Reshaping an antibody against a head-tail joining protein

Our target is a head-tail joining protein from Paracoccaceae, possibly just one domain of it: MDWRERAQAMAEARAQVHEIYKIPVMLTTDNGVSWRVVFCRLHESVNPDGQTVGSQNSRITVDTDTPVAIFRHAEAPDLKANDIVSVSEGVAYKVASAAPPDRYGYRNVRLKHDHSGVARPVPDWETL

We start from this antibody Fv, numbered sequentially along each chain: VH: QVQLVQSGAEVKKPGSSVKVSCKVSGGIFNRLVINWVRQAPGQGLEWMGRIIIILGRTNYAQKFQGRVTITADESTSTAYMELSSLRSEDTAVYYCARDRYRLGLNIWGQGTMVTVSS VL: DIQMTQSPSSLSASVGDRVTITCQASQDIGRLLNWYQHKPGKAPNLLISDATNLQTGVPSRFSGSGSGTHFTFTISSLQPEDIATYYCQHQSYYGIITFGQGTKLEIK

Co-folded model of the target and the binder:
């Protein structure tokens, strides 16, 4: 198998993983004026080196109870910081950062809580 | 329409554990957030914790941290609350409720009476 | 954690009276406050969300107002079926729920 065949096999494998594990979420890029369904994979926010994250006593802690989302760039090309992703009824996160797409067109998106005193927009999951 | 149906009343001895179930019908189970709230006799409503089912993520009230475990079983569309090391002051009616954040807890189970007595 | 303080803890009023219950938050919570009715032997019932939004099927005699740290719940003309305990409730952005201690309402 030459390098082109290996590259294609890897792209197909990644696409299969995405299709198996993707879930629908609701995305707004206009502060809750409109919402659309997009697909992503969700991972628990775990420090890559395996250390306990969220020790409030001895380290600066980022939001450790928010997931990392993996989007196909083509499905949400307008995704940017401060957009809002709702993963379930009543649960929404702000986009903290969106990595550039990798060579297969997937982006890692870090999510955060909205720490403002203003309530997050709430999509209507019941009309989907 | 989402409906929440809880398991029946229980009588427990101090030091034991109780596991209350909350069966969900209607809706998409893993898109729900389920909260547990109790009321002891003569007391107000007291939040115990929640689960964001799609994430498997729980949050617990500080008072119950270490004694409460909230879980969900997608195959049976059932959420559970287990309270360990029971004391007489844990005698209460326990409710599960659907969480819509700023839209409130709009759908409740019927309640489960748990009595802790020697 | 945010503390929610209700006033009064109990009250007695006549049918037709205007009833007012207040809820004080320990810090600014915007409009993130809900009101519940809890009758003996029944599950709590959400009446008002987001400080002022009356739930579907709730009589128009119920209303809510306020923002920030001071919130008011009003029954404009008390009815016999309104005997209950009323709770305010806040939920933080990370999911912590706090109830007020409740206001027991009785009919004279």
């Amino acid at each position: 198998m030459d390098w082109r065949e290996r590259a294609q096999a890897m792209a197909e494998a990644r696409a299969q993983v995405h299709e198996i594990y993707k879930i629908p979420v609701m995305l707004t890029t206009d502060n809750g004026v409109s919402w659309r369904v997009v697909f992503c994979r969700l991972h628990e926010s775990v420090n890559p080196d395996g250390q306990t994250v969220g020790s409030q006593n001895s380290r600066i802690t980022v939001d450790t109870d928010t997931p990392v989302a993996i989007f196909r760039h083509a499905e949400a090309p307008d995704l940017k910081a401060n957009d809002i992703v709702s993963v379930s009824e009543g649960v929404a996160y702000k986009v903290a950062s969106a990595a550039p797409p990798d060579r297969y067109g997937y982006r890692n998106v870090r999510l955060k809580h909205d720490h403002s005193g203003v309530a997050r927009p709430v999509p209507d999951w019941e009309t989907l | 329409q989402v409906q929440l149906v809880q398991s029946g009343a229980e009588v427990k001895k101090p030091g034991s554990s109780v596991k209350v179930s909350c069966k969900v019908s209607g809706g998409i189970f893993n898109r729900l957030v389920i909260n547990w709230v109790r009321q002891a006799p003569g007391q107000g409503l007291e939040w115990m914790g929640r689960i964001i089912i799609i994430l498997g993520r729980t949050n617990y009230a500080q008072k119950f941290q270490g004694r409460v475990t909230i879980t969900a079983d997608e195959s049976t569309s059932t959420a559970y609350m287990e309270l360990s090391s029971l004391r007489s002051e844990d005698t209460a009616v326990y409710y599960c409720a659907r969480d819509r954040y700023r839209l409130g807890l709009n759908i409740w189970g019927q309640g489960t009476m748990v009595t802790v007595s020697s | 954690d945010i503390q929610m303080t209700q006033s009064p803890s109990s009250l007695s009023a006549s049918v037709g009276d205007r009833v007012t219950i207040t809820c004080q938050a320990s810090q600014d919570i915007g409009r993130l406050l809900n009101w519940y009715q809890h009758k003996p032997g029944k599950a709590p019932n959400l009446l008002i969300s987001d400080a002022t939004n009356l739930q579907t099927g709730v009589p128009s005699r119920f209303s809510g107002s306020g923002s920030g740290t001071h919130f008011t719940f009003t029954i404009s003309s008390l009815q016999p079926e309104d005997i209950a305990t009323y709770y305010c409730q806040h939920q933080s952005y990370y999911g912590i729920i706090t109830f007020g201690q409740g206001t027991k309402l009785e009919i004279k």

Every structure and binding outcome here is a computer prediction, not a measurement.

We begin with the swaps heavy R31F and L55H. Heavy Arg31, in CDR-H1, hydrogen-bonds to the target's backbone at Pro24, Val87 and Glu89 and rests against Pro24 and Trp125, while heavy Leu55, in CDR-H2, touches target Pro67 and Tyr93. Predicted affinity is far lower than that of the start, which remains our working design. No reliable pose emerges. Phenylalanine cannot donate side-chain hydrogen bonds and histidine is more polar than leucine, so either swap could be responsible.

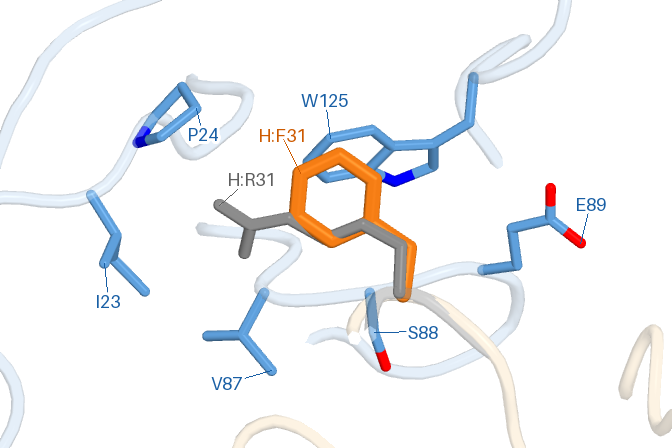
Heavy R31F laid onto the earlier pose near target Pro24, Val87, Glu89 and Trp125, with the old side chain gray, the new one orange and target residues blue. Each close-up shows one of several predicted models, with close polar atoms joined by dashes; some don't hold up in repeat predictions, and the text doesn't count them.

Next come heavy L55F and Y101F. Heavy Leu55 lies against target Pro67 and Tyr93, and heavy Tyr101, in CDR-H3, against target Gly90. The candidate's predicted affinity falls sharply, and its placement is uncertain. Both new side chains are hydrophobic, so perhaps the trouble is extra bulk at 55 or the missing hydroxyl at 101.

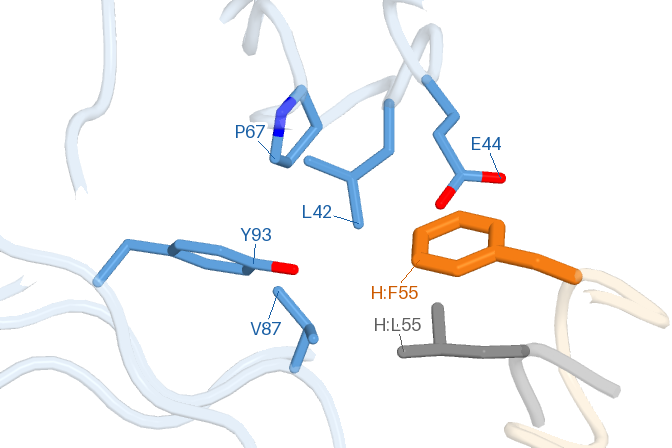
Heavy L55F with target Leu42, Pro67, Val87 and Tyr93.

Now take heavy R31L and R57Y. Heavy Arg31 has its backbone bonds and Trp125 contact, while heavy Arg57, in CDR-H2, forms a salt bridge with target Glu44 and bonds to the backbone of Asp65. Against the working design, modelled binding is much worse. There is no dependable pose, but removing two positive charges from an interface rich in acidic target residues is a plausible cause.

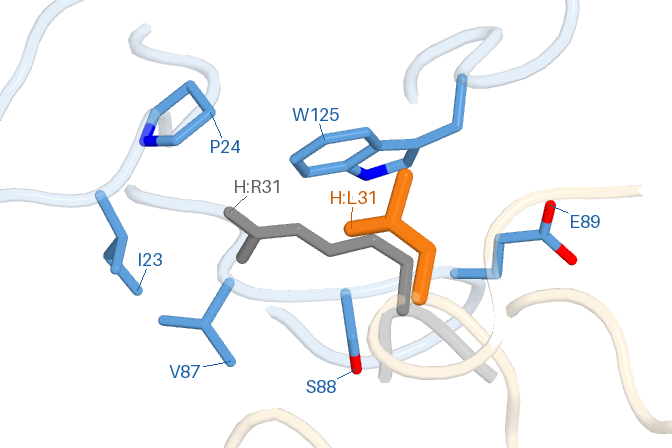
Heavy R31L laid onto the earlier pose near target Pro24, Val87, Glu89 and Trp125.

Let's look at heavy L55W and R57Q, which replace the leucine on target Pro67 and Tyr93 and the arginine at target Glu44 and Asp65. The prediction is that they greatly reduce binding. Again the antibody finds no convincing position. Tryptophan may be too large, and glutamine, though it can hydrogen-bond, cannot form a salt bridge.

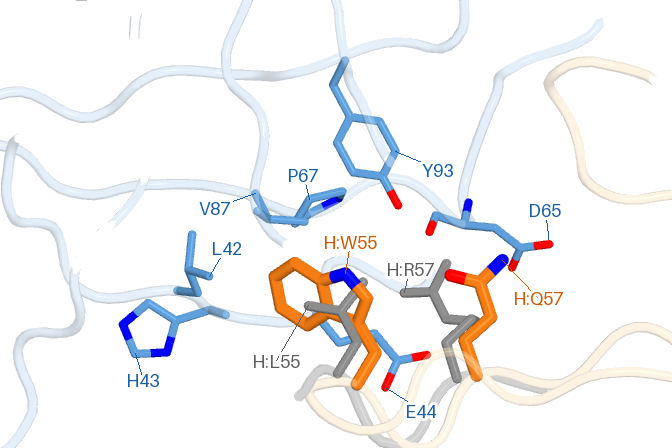
Heavy L55W and R57Q with target Glu44, Asp65, Pro67 and Tyr93.

We turn to CDR-H3 with heavy D99Y and R102G. Heavy Asp99 only grazes target Glu89, and heavy Arg102 leans on target Ala119. Predicted affinity is higher, and this becomes the working design. Heavy Tyr99 settles on target Gly90, while heavy Gly102 just brushes Ala119 and Pro121. Heavy Leu32 and Arg98 now press against target Glu89, and heavy Arg100 bonds to the backbone of Val122, although heavy Ile54 and Leu55 lose target Ile23 and Pro67. Removing a negative charge beside Glu89 may help, as may glycine's flexibility, but we cannot divide the credit.

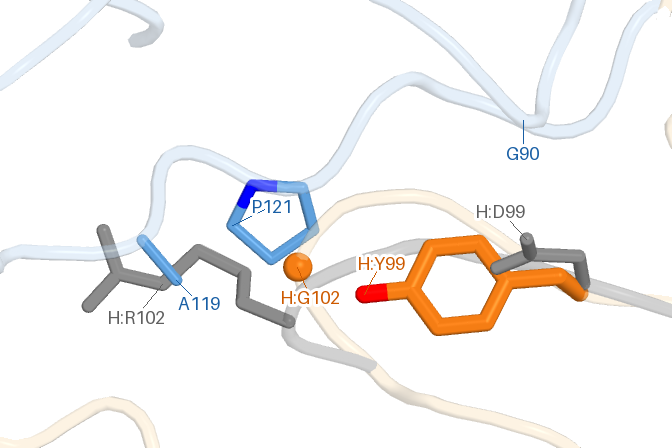
Heavy R102G and D99Y, with the old binder laid onto the new pose, near target Gly90, Ala119 and Pro121.

On that background we try heavy L32Q and light I96V. Heavy Leu32 rests on target Glu89, and light Ile96, in CDR-L3, has no consistent target contact. Computed affinity drops steeply. Heavy Gln32 scarcely reaches Glu89, and light Val96 likewise makes no lasting contact. Heavy Arg98 loses its packing on Glu89, and heavy Tyr101 trades its backbone bond with target Val122 for contact with Arg120. The swaps may unsettle CDR-H3 indirectly.

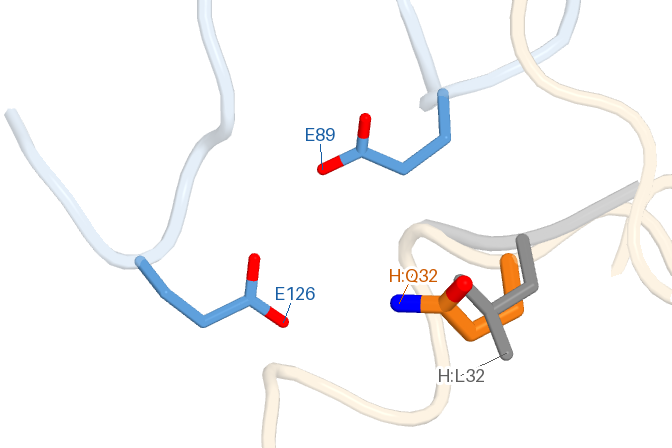
Heavy L32Q with target Glu89 and Glu126.

Consider heavy R57P and L103Y. Heavy Arg57 bonds to the backbone of target Asp65, and heavy Leu103 touches target Pro121. Binding is predicted to be far worse than the working design's, with no trustworthy pose. Proline cannot donate that hydrogen bond and constrains the loop, while tyrosine may crowd Pro121.

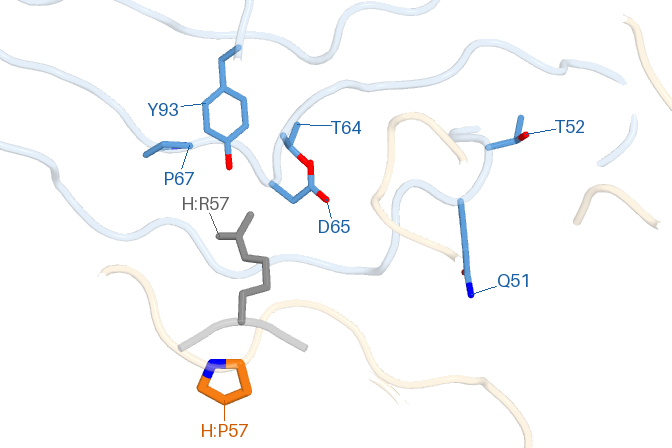
Heavy R57P with target Thr64, Asp65, Pro67 and Tyr93.

Here we pair heavy I54H with Y101F. Heavy Ile54 touches target Val87. Heavy Tyr101 now lies across target Gly90, Val91, Ala92 and Val122, with backbone bonds to Glu89 and Val122. The model expects a large loss of binding. In a different pose, heavy His54 bonds to the backbone of Val87 and touches Ser88 and Trp125. Heavy Phe101 keeps Glu89, Gly90 and Val122, but loses Val91, Ala92 and the Val122 bond. The new contacts apparently do not make up for the rearrangement.

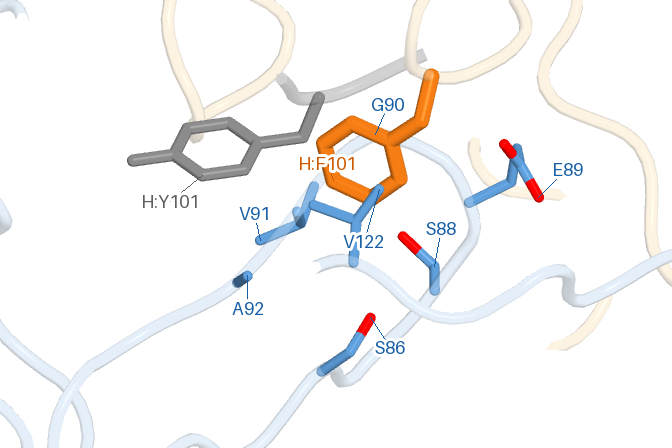
Heavy Y101F with target Glu89, Gly90, Val91, Ala92 and Val122.

Our next candidate carries heavy G102R and light L32Y. Heavy Gly102 skims target Ala119 and Pro121, and light Leu32, in CDR-L1, covers target Gly117, Val118 and Ala119. Predicted affinity is much lower, and no clear pose forms. Both swaps add bulk beside the same target loop, so crowding is possible, although the start accommodated arginine at 102.

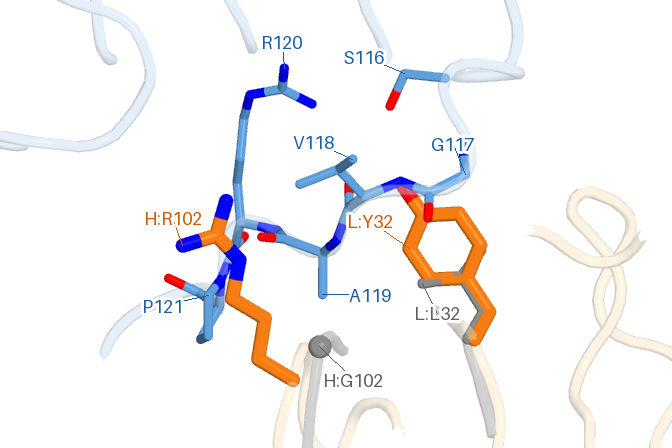
Light L32Y and heavy G102R laid onto the earlier pose near target Gly117, Val118, Ala119 and Pro121.

Now we make heavy Y101E and light R31G. Heavy Tyr101 spans target Glu89 to Ala92 and Val122, while light Arg31 makes a backbone-to-backbone bond with target Gly117. Predicted affinity increases, and both swaps enter the working design. The pose shifts. Heavy Glu101 keeps Glu89 and Gly90, gives up the tyrosine's other contacts and forms a salt bridge with target Arg120. Light Gly31 keeps its bond, which needs no side chain. Heavy Arg100 gains a salt bridge to target Glu89 and contact with Trp125, and heavy Ile54 regains Ile23. Meanwhile heavy Arg31 loses its bonds to Pro24 and Val87, and heavy Leu32 leaves Glu89. Better charge pairing is a likely explanation, though neither swap is tested alone.

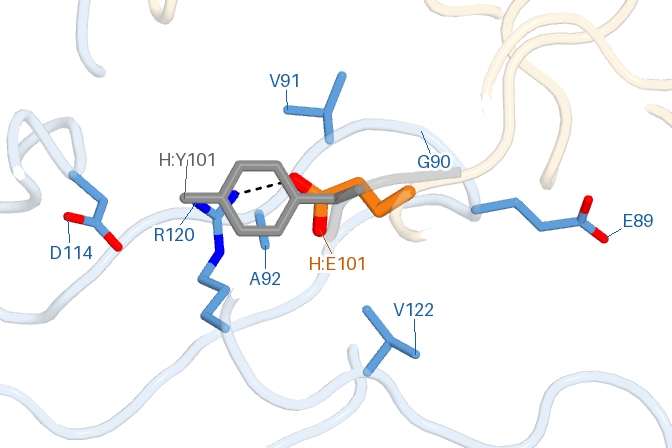
Heavy Y101E with target Glu89, Gly90, Arg120 and Val122.

Back in CDR-H2, we try heavy I52L and L55H. Heavy Ile52 sits on target Val91, and heavy Leu55 now sits on Val87. Modelled binding is far worse, without a reliable pose. These strand valines may need closely fitting aliphatic partners, though position 55 has only ever changed alongside another swap.

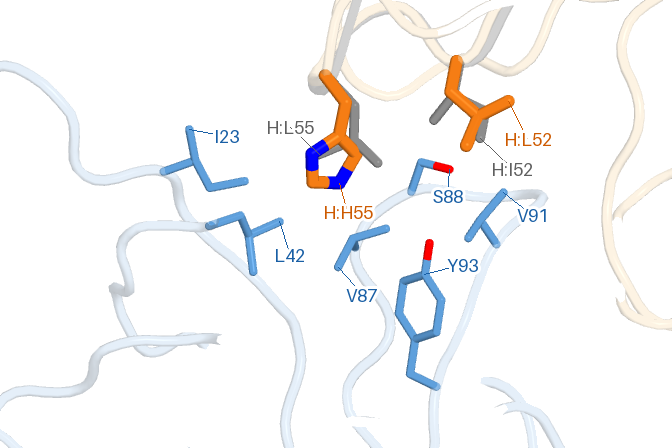
Heavy L55H and I52L laid onto the earlier pose near target Ile23, Val87, Val91 and Tyr93.

Let's look at heavy R100L with light Y94P. Heavy Arg100 forms salt bridges with target Glu89 and Glu126 and touches Trp125, while light Tyr94, in CDR-L3, lies against target Asp65 and His113. Together they are predicted to weaken binding severely, and the pose is unresolved. Leucine cannot pair with the glutamates, and proline gives up an aromatic surface, so both are suspects.

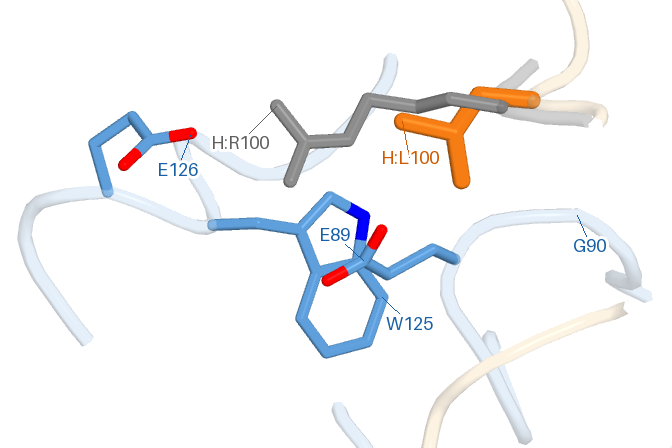
Heavy R100L laid onto the earlier pose near target Glu89, Trp125 and Glu126.

Then we have heavy Y99H and light Y93F. Heavy Tyr99 now only brushes target Glu89 and Gly90. Light Tyr93 rests on target His113 and His115 and hydrogen-bonds to both, using its backbone for His113. Predicted affinity is far below the working design's. Heavy His99 remains peripheral, and light Phe93 keeps everything except the His115 bond, which suggests the hydroxyl matters. However, heavy Val33, Arg57 and Arg100 also lose contacts with target Gly90, Asp65 and Glu89, respectively, so the cause may be wider.

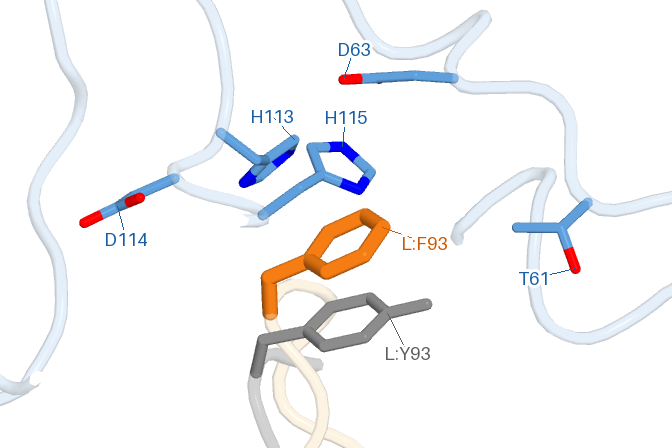
Light Y93F with target His113, Asp114 and His115.

We move to heavy R50T and E101T. Heavy Arg50, in CDR-H2, hardly touches target Val91, while heavy Glu101 contacts target Glu89 and Gly90 and pairs with Arg120. Computed affinity declines sharply, and no dependable pose appears. Threonine cannot keep that salt bridge, but the earlier tyrosine managed without it, and heavy Arg50 may have a supporting role that its contacts do not reveal.

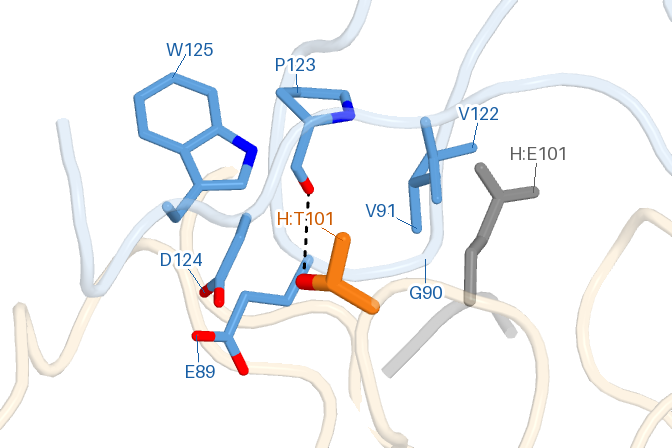
Heavy E101T with target Glu89, Gly90, Val91 and Val122.

The best design overall therefore carries heavy D99Y, Y101E and R102G with light R31G. It is predicted to bind far better than the start, with a confidently modelled interface.

Here is its sequence: VH: QVQLVQSGAEVKKPGSSVKVSCKVSGGIFNRLVINWVRQAPGQGLEWMGRIIIILGRTNYAQKFQGRVTITADESTSTAYMELSSLRSEDTAVYYCARYREGLGLNIWGQGTMVTVSS VL: DIQMTQSPSSLSASVGDRVTITCQASQDIGGLLNWYQHKPGKAPNLLISDATNLQTGVPSRFSGSGSGTHFTFTISSLQPEDIATYYCQHQSYYGIITFGQGTKLEIK

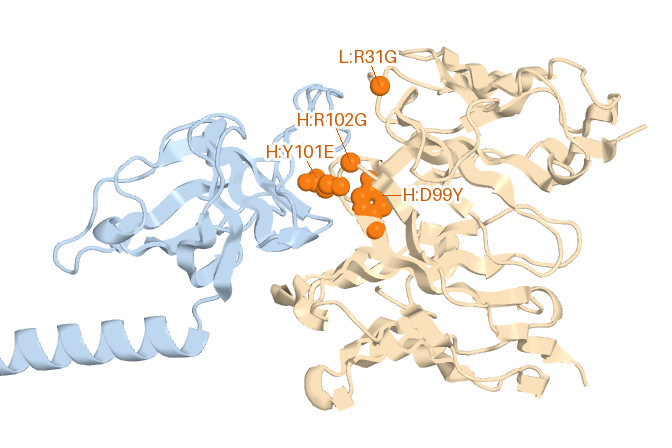
The final complex, with the target pale blue, the binder pale orange and side chains that differ from the start as orange spheres.

So what does this target want, bearing in mind that every swap came with a partner? The predictions favor matched charges in CDR-H3: heavy Arg98 and Arg100 at target Glu89, heavy Arg100 also at Glu126, and heavy Glu101 at Arg120, flanked by heavy Tyr99 and a small Gly102. They favor aliphatic side chains at heavy 33, 52, 54 and 55, facing target Gly90, Val91, Ile23 and Val87, and arginines at heavy 31 and 57, by Trp125 and Asp65. On the light chain, they favor Leu32 against target Gly117 and Ala119, and tyrosines at 93 and 94 against His115 and His113, while light 31 needs only its backbone. They argue against removing the heavy chain's contact arginines, putting rings at heavy 54 or 55, adding bulk near target Ala119, placing prolines at heavy 57 or light 94, and losing the hydroxyl of light Tyr93.